User: How can a nanobody grip a mostly helical site that mixes greasy side chains with charged ones? The target is a GNAT family acetyltransferase from Roseobacteraceae.

Target: MIRDATFVDWPAVDRMARQFRDSAAPWIAYEPARFRRTFDALVVQEHGCALMLENGKGILMAIALPSPFSGELVAQEIMWWIEPEARGRGREMLDAYETWARAIGAMRCGVTCLDDRTANLFARRGYERAELAYRVY

Starting nanobody: QVQLVESGGGLVQAGGSLRLSCTASGRTSSIRAIAWFRQAPGKEREFLATVLYRDDKTYYMDSVKGRFTISRDKGKNTVYLQMDSLKPEDTAVYYCTAYAAEYILGDYWGQGTQVTVSS

Backbone model:
């Protein structure tokens, strides 16, 4: 079952953010106090999304913002992580995220992936490749 | 654009009680939650309790559940932390913080209020 996260879920969210960074995004600086603030804000904001597997072993965080070009509301996933013990529940979490995005009136619903396996998953769900991102530092 | 002022700290004997206040001013209509944190000397700031403005639901860390109660006075833009059965290990600077409706661009913290619990 997918549920909304609450403020007391922070220990599980912190654990999974560290796993996400260490495994998938090692270039990301991680400041727990700052990330807690981000997480708490998404829990309480009307255009914030923090979804959790009932067992506490999967998290999806997202935000919806007005497009700077049109003002239309666009949802974007920030972090999606599922611990090995809960593998196979990814579709369920994506369904909940997409449902949330529609419910708040987002005109688009985006995801980011860091490997080909996840990219193929998104493509099979009908997501289109939108951009390539580059970074320095 | 939100300012927070904590008050109500002081010296109290173990087993005693204190009520802390967090009074908000400025763009208070944008506030979606107020939380209390504390920081003991040499330790990281720790979460204690929060109240959500949308439904007045409250959440507590296990270490203070049953002893601390967070509550809200909408008319005064004030959130309280009632602290009962105080222990020396509750000695810390207590801070309140606000979470706004918009994406956070900065931190909204009060200046802190000292609570000292003597045995």
């Amino acid at each position: 079952m997918i549920r909304d996260a609450t403020f007391v879920d922070w220990p599980a969210v912190d654990r999974m953010a560290r796993q996400f960074r260490d495994s998938a995004a090692p270039w990301i600086a991680y400041e727990p106090a700052r990330f807690r603030r981000t997480f708490d804000a998404l829990v309480v904001q009307e255009h914030g999304c923090a979804l959790m597997l009932e067992n506490g072993k999967g998290i999806l965080m997202a935000i919806a913002l007005p497009s700077p070009f049109s003002g239309e509301l666009v949802a974007q996933e920030i972090m999606w992580w599922i611990e090995p013990e809960a593998r196979g529940r990814g579709r369920e979490m994506l369904d909940a995220y997409e449902t949330w995005a529609r419910a708040i009136g987002a005109m688009r619903c985006g995801v980011t992936c860091l490997d080909d396996r996840t990219a193929n998953l998104f493509a099979r769900r009908g997501y289109e490749r939108a951009e390539l991102a580059y970074r320095v530092y | 654009q939100v300012q927070l002022v904590e008050s109500g700290g002081g010296l109290v004997q173990a087993g005693g009680s204190l009520r802390l206040s967090c009074t908000a001013s400025g763009r208070t209509s944008s506030i979606r939650a107020i939380a209390w944190f504390r920081q003991a000397p040499g330790k990281e700031r720790e979460f204690l309790a929060t109240v959500l403005y949308r439904d007045d639901k409250t959440y507590y860390m296990d270490s203070v559940k049953g002893r601390f109660t967070i509550s809200r006075d909408k008319g005064k833009n004030t959130v309280y932390l009632q602290m009962d059965s105080l222990k020396p290990e509750d000695t810390a600077v207590y801070y309140c913080t606000a979470y706004a409706a918009e994406y956070i661009l900065g931190d909204y913290w009060g200046q802190g209020t000292q609570v000292t619990v003597s045995s």

Model: It must cover nonpolar surface while giving polar groups suitable partners. All structures and binding outcomes here are computed, not measured. Numbering runs sequentially along each chain, without an antibody scheme, and every mutation is in the binder.

User: In the first round, does Leu105Phe/Tyr108Val gain or lose affinity?

Model: It gains predicted affinity and becomes the working design. In CDR3, Leu105 has no lasting contact, whereas Phe105 hydrogen-bonds through its backbone to target Arg34. Position 108 grazes target Arg37 either way. Binder Arg32 gains a salt bridge to target Glu46, while binder Glu102 loses its backbone bond to target Gln45. Neither mutation can take sole credit.

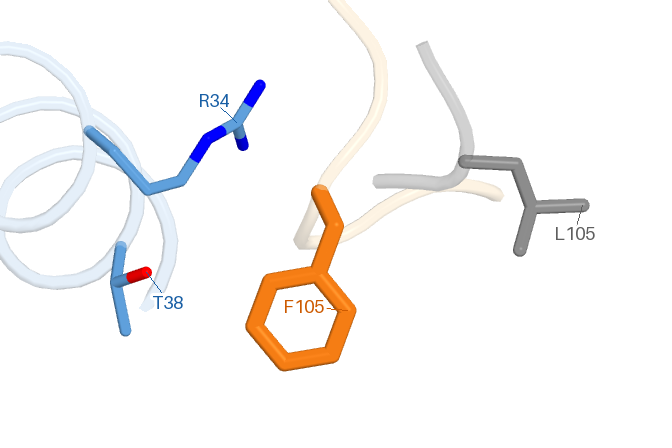
Leu105Phe near target Arg34 and Thr38, with the old binder laid onto the new pose, the old side chain gray, the new one orange and target residues blue. Throughout, dashed lines are the polar contacts of just the one model drawn; the text follows the consensus of the predictions, so the two can differ.

User: Would Thr50Leu/Tyr99Trp tighten or loosen the grip?

Model: Loosen it greatly, the prediction says, leaving no reliable pose. Thr50 in CDR2 rests against target Phe7. Tyr99 in CDR3 lies against target Phe7, Arg37, Ala41 and Val44 and hydrogen-bonds to Asp40. Either larger replacement might crowd this patch.

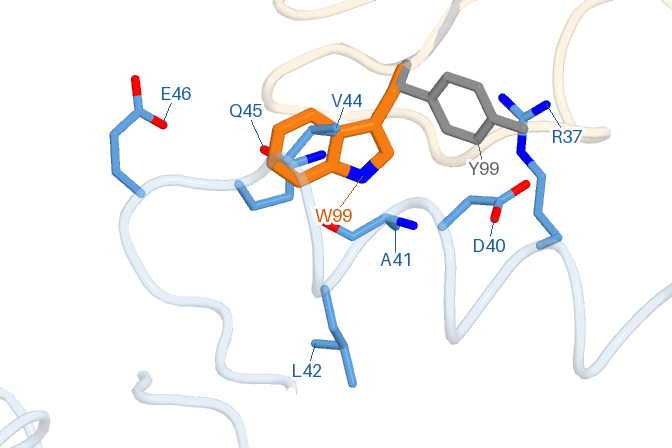
Tyr99Trp laid onto the earlier pose, near target Arg37, Asp40, Ala41 and Val44.

User: Does Asp107Glu give better affinity than the working design?

Model: No, poorer predicted affinity. Asp107 in CDR3 forms salt bridges with target Arg34 and Arg37. The longer glutamate keeps the Arg34 bridge but merely leans on Arg37, which may be the cost in this setting.

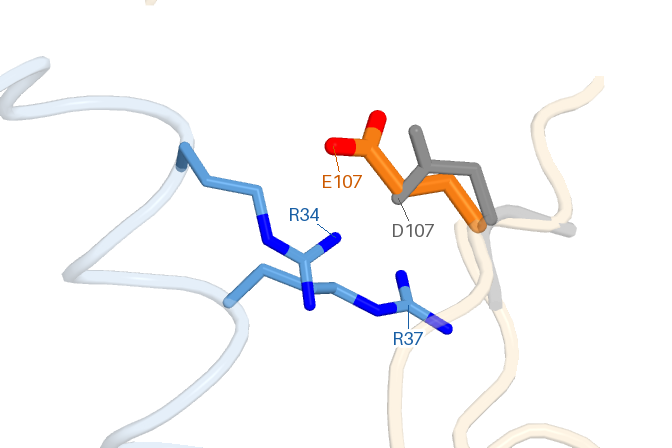
Asp107Glu beside target Arg34 and Arg37.

User: Does Ala98Val/Asp107Asn impair binding?

Model: Yes, predicted binding is impaired. Position 98 keeps its backbone bond to target Arg37, but neutral Asn107 forms no salt bridge and only brushes that arginine. Lost charge is a plausible cause, though valine may contribute.

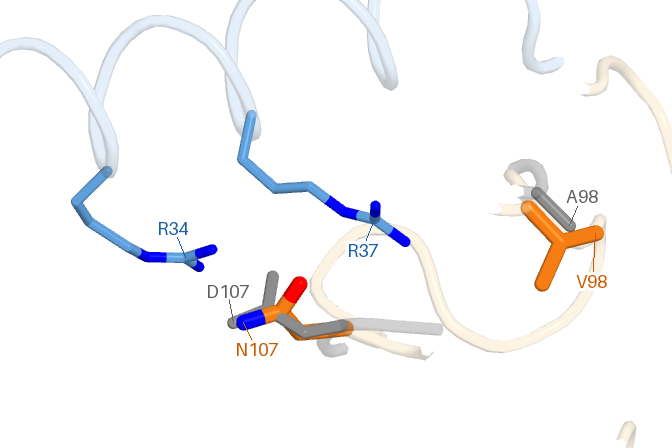
Ala98Val/Asp107Asn near target Arg34 and Arg37.

User: Is affinity gained or lost with Ala33Ile?

Model: Predicted affinity falls sharply, and no dependable pose emerges. Ala33 in CDR1 sits against target Val44, where there is probably too little room for a branched side chain.

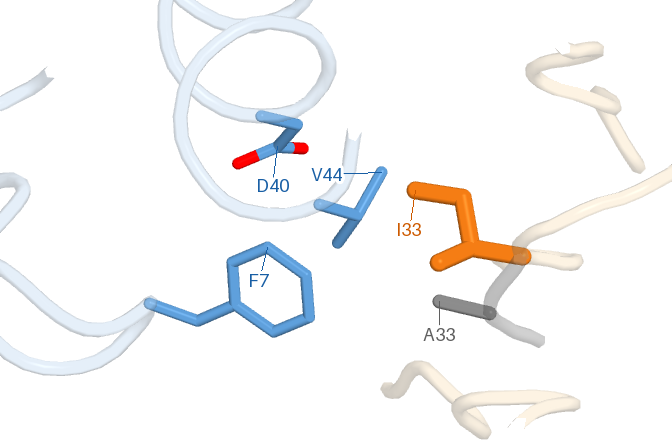
Ala33Ile near target Phe7, Asp40 and Val44.

User: Would Ala98Ile/Tyr99His make the grip tighter or looser?

Model: Far looser in the model, which cannot place the binder confidently. Ala98 bonds to target Arg37 through its backbone, and isoleucine adds bulk there. Histidine may lack tyrosine's reach to target Asp40 and its nonpolar coverage. The two effects cannot be separated.

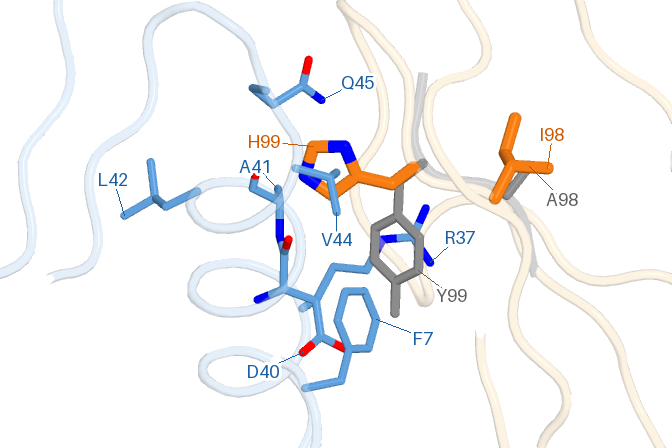
Ala98Ile/Tyr99His laid onto the earlier pose, near target Phe7, Arg37, Asp40 and Val44.

User: Does Tyr59Phe/Phe105Tyr improve affinity?

Model: No, computed affinity is poorer. Position 59 in CDR2 still touches target Thr6, and position 105 keeps its backbone bond to target Arg34. One ring loses a hydroxyl and the other gains one, but the contacts don't explain the decline.

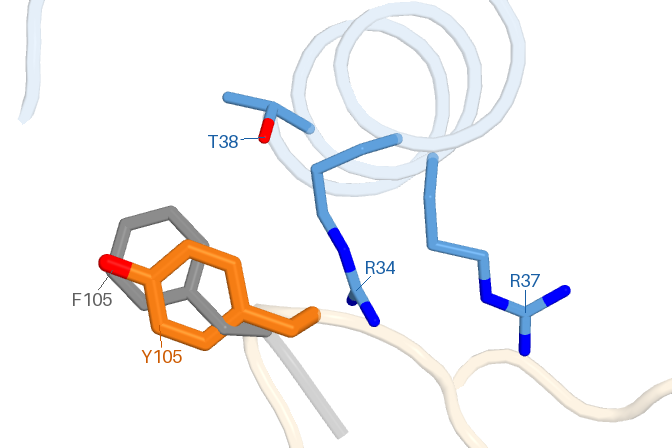
Phe105Tyr near target Arg34, Arg37 and Thr38.

User: Does Glu102Asp harm binding?

Model: No, predicted binding is left about intact. Neither acid holds a steady target contact at this CDR3 position, so shortening it probably matters little. The working design keeps Glu102.

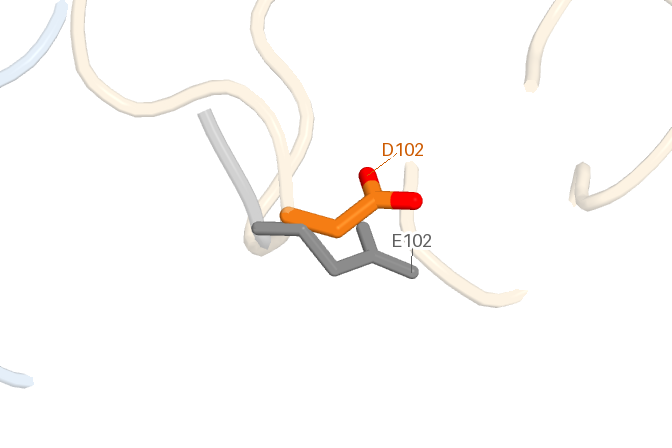
Glu102Asp, with no target residue close enough to draw.

User: Does Tyr103Asp lose or gain affinity?

Model: It gains predicted affinity and joins the working design. Tyr103 in CDR3 only skims target Gln45, and aspartate makes no lasting contact. The ring seems dispensable, but the contacts don't account for the gain.

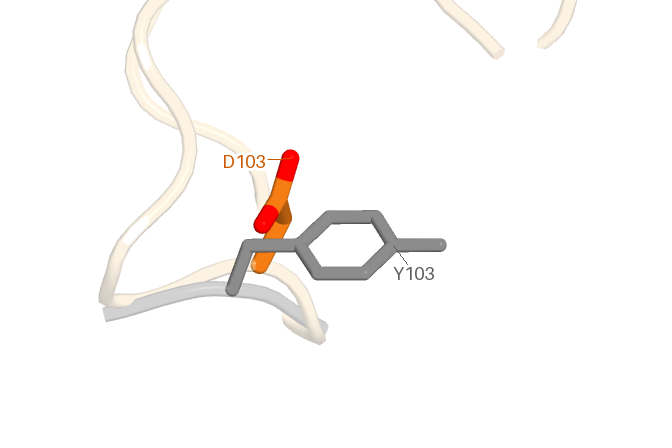
Tyr103Asp, with no target residue near enough to show.

User: Would Ala100Ser/Asp107Glu tighten or loosen the hold?

Model: Tighten it, by prediction, and both mutations are carried forward. Position 100 in CDR3 keeps its backbone bond to target Gln45. Asp107 by now bridges only to target Arg37, whereas Glu107 bridges to Arg34 and lies along Arg37. Binder Phe105 also gains contact with target Ile63. Since Asp107Glu alone fared worse earlier, Ser100 or the Asp103 background may make the difference.

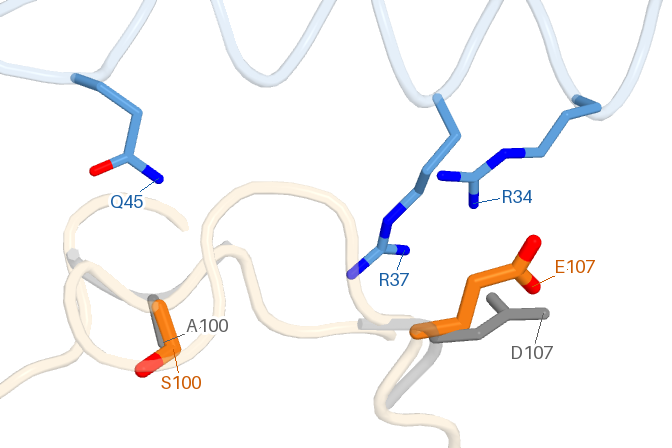
Ala100Ser/Asp107Glu near target Arg34, Arg37 and Gln45.

User: Does Gly106Met give better affinity?

Model: No, much poorer predicted affinity. This CDR3 position keeps its backbone bond to target Arg37, but binder Phe105 loses target Ile63, while binder Ile104 picks up target Ala41. Glycine may permit a loop shape that methionine disfavors.

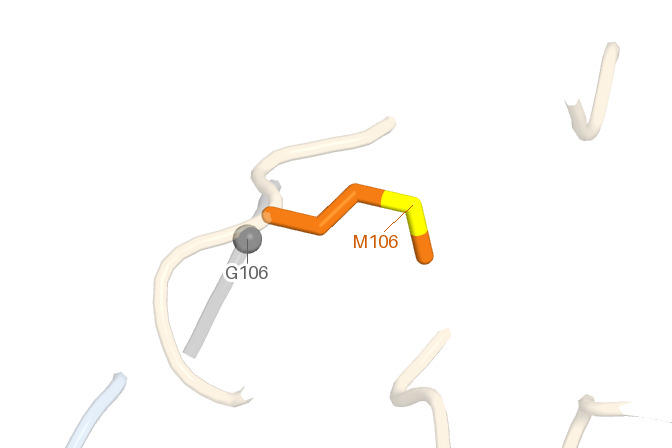
Gly106Met, with no target residue close enough to draw.

User: Does Phe105Tyr alone impair binding?

Model: Yes, severely in the prediction. Phe105 nestles against target Thr38, Ala41, Leu42 and Ile63. Tyrosine keeps the backbone bond to target Arg34 but trades that patch for contact with the arginine, and binder Arg54 loses its bond to the target Val43 backbone. A hydroxyl probably suits the largely nonpolar patch poorly.

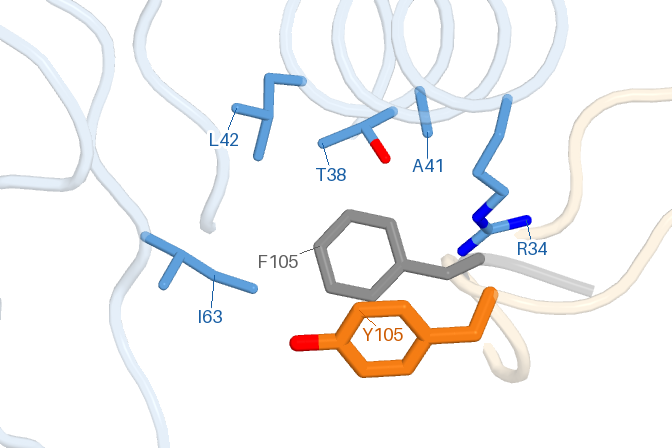
Phe105Tyr among target Arg34, Thr38, Ala41, Leu42 and Ile63.

User: Does Arg32Asn/Tyr59His gain or lose affinity?

Model: It loses a great deal of predicted affinity. Arg32 in CDR1 lies against target Val44 and pairs with Glu46, whereas asparagine hydrogen-bonds to Gln45 instead. His59 still touches target Thr6. Despite new contacts with target Phe7, Val8 and Val44, the binder's Arg54 bond, Ile104 packing against target Ile63 and Glu107 salt bridge disappear. Lost charge pairing may matter, but neither mutation is isolated.

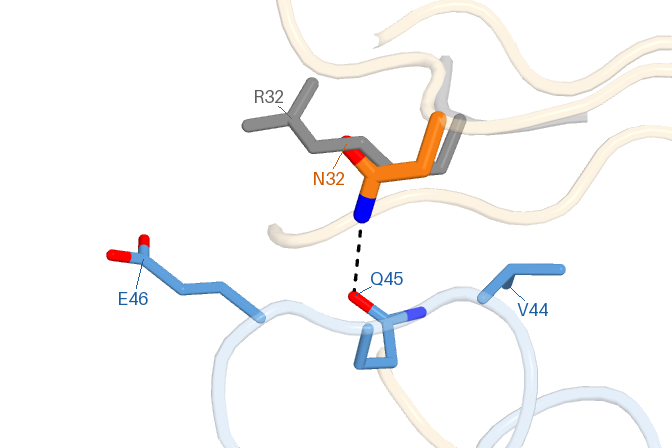
Arg32Asn near target Val44, Gln45 and Glu46.

User: Would Phe105Leu tighten or loosen the grip?

Model: Loosen it, as modelled. Leucine keeps the backbone bond to target Arg34 but gives up Thr38, Ala41, Leu42 and Ile63. Binder Tyr99 gains target Ala41, while binder Arg54 loses its bond to target Val43. Being greasy seems insufficient without the ring's size and shape.

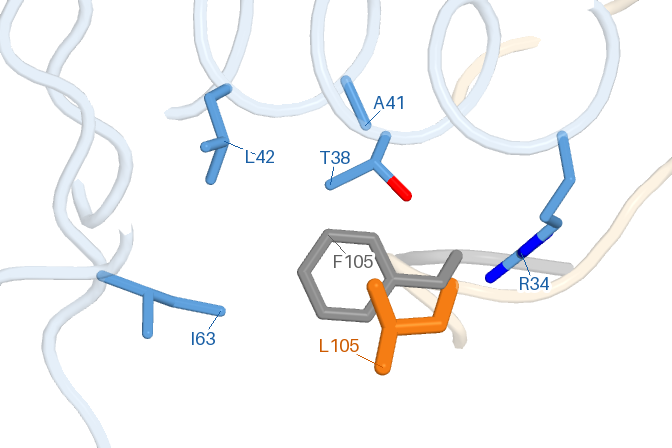
Phe105Leu among target Arg34, Thr38, Ala41, Leu42 and Ile63.

User: Does Tyr59Asn yield better affinity?

Model: No, poorer predicted affinity. Asparagine still touches target Thr6, and the binder gains contacts with Phe7, Val8 and Val44. However, binder Thr97 and Ala98 lose their hydrogen bonds to target Arg37, and framework Phe47 leaves target Arg36. Tyrosine may help set the binder's angle.

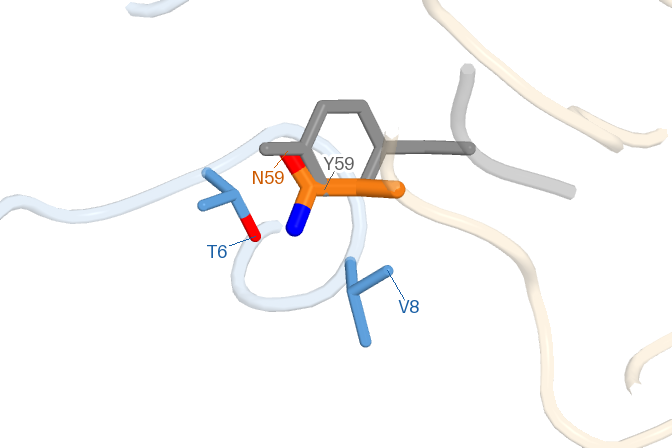
Tyr59Asn near target Thr6 and Val8.

User: Which design is best overall?

Model: The one carrying Ala100Ser/Tyr103Asp/Leu105Phe/Asp107Glu/Tyr108Val. It is predicted to bind far better than the start, with moderate confidence in its interface.

Final nanobody: QVQLVESGGGLVQAGGSLRLSCTASGRTSSIRAIAWFRQAPGKEREFLATVLYRDDKTYYMDSVKGRFTISRDKGKNTVYLQMDSLKPEDTAVYYCTAYSAEDIFGEVWGQGTQVTVSS

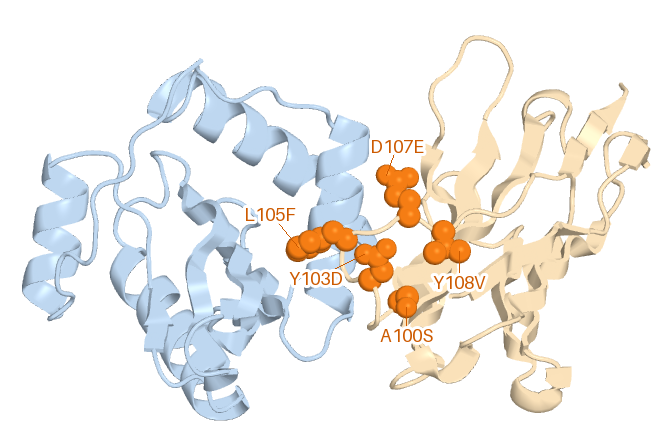
The final complex, with the target pale blue, the binder pale orange and side chains that differ from the start as orange spheres.

User: What does this target want from a binder?

Model: The predictions favor phenylalanine at binder position 105, covering target Thr38, Ala41, Leu42 and Ile63. Around target Phe7 and Val44, they favor a small Ala33 and retaining Thr50 and Tyr99, the latter bonded to target Asp40, although those two were changed only in pairs.

They also favor complementary charges: Arg32 facing target Glu46, and an acid at 107 facing target Arg34 and Arg37, its best length depending on context. Gly106 and Tyr59 are worth keeping, while 102 and 103 accept aspartate.

They disfavor bulk at 33 or 106, tyrosine or leucine at 105, asparagine at 59, and combinations that replace Tyr99 or remove the charge at 32 or 107.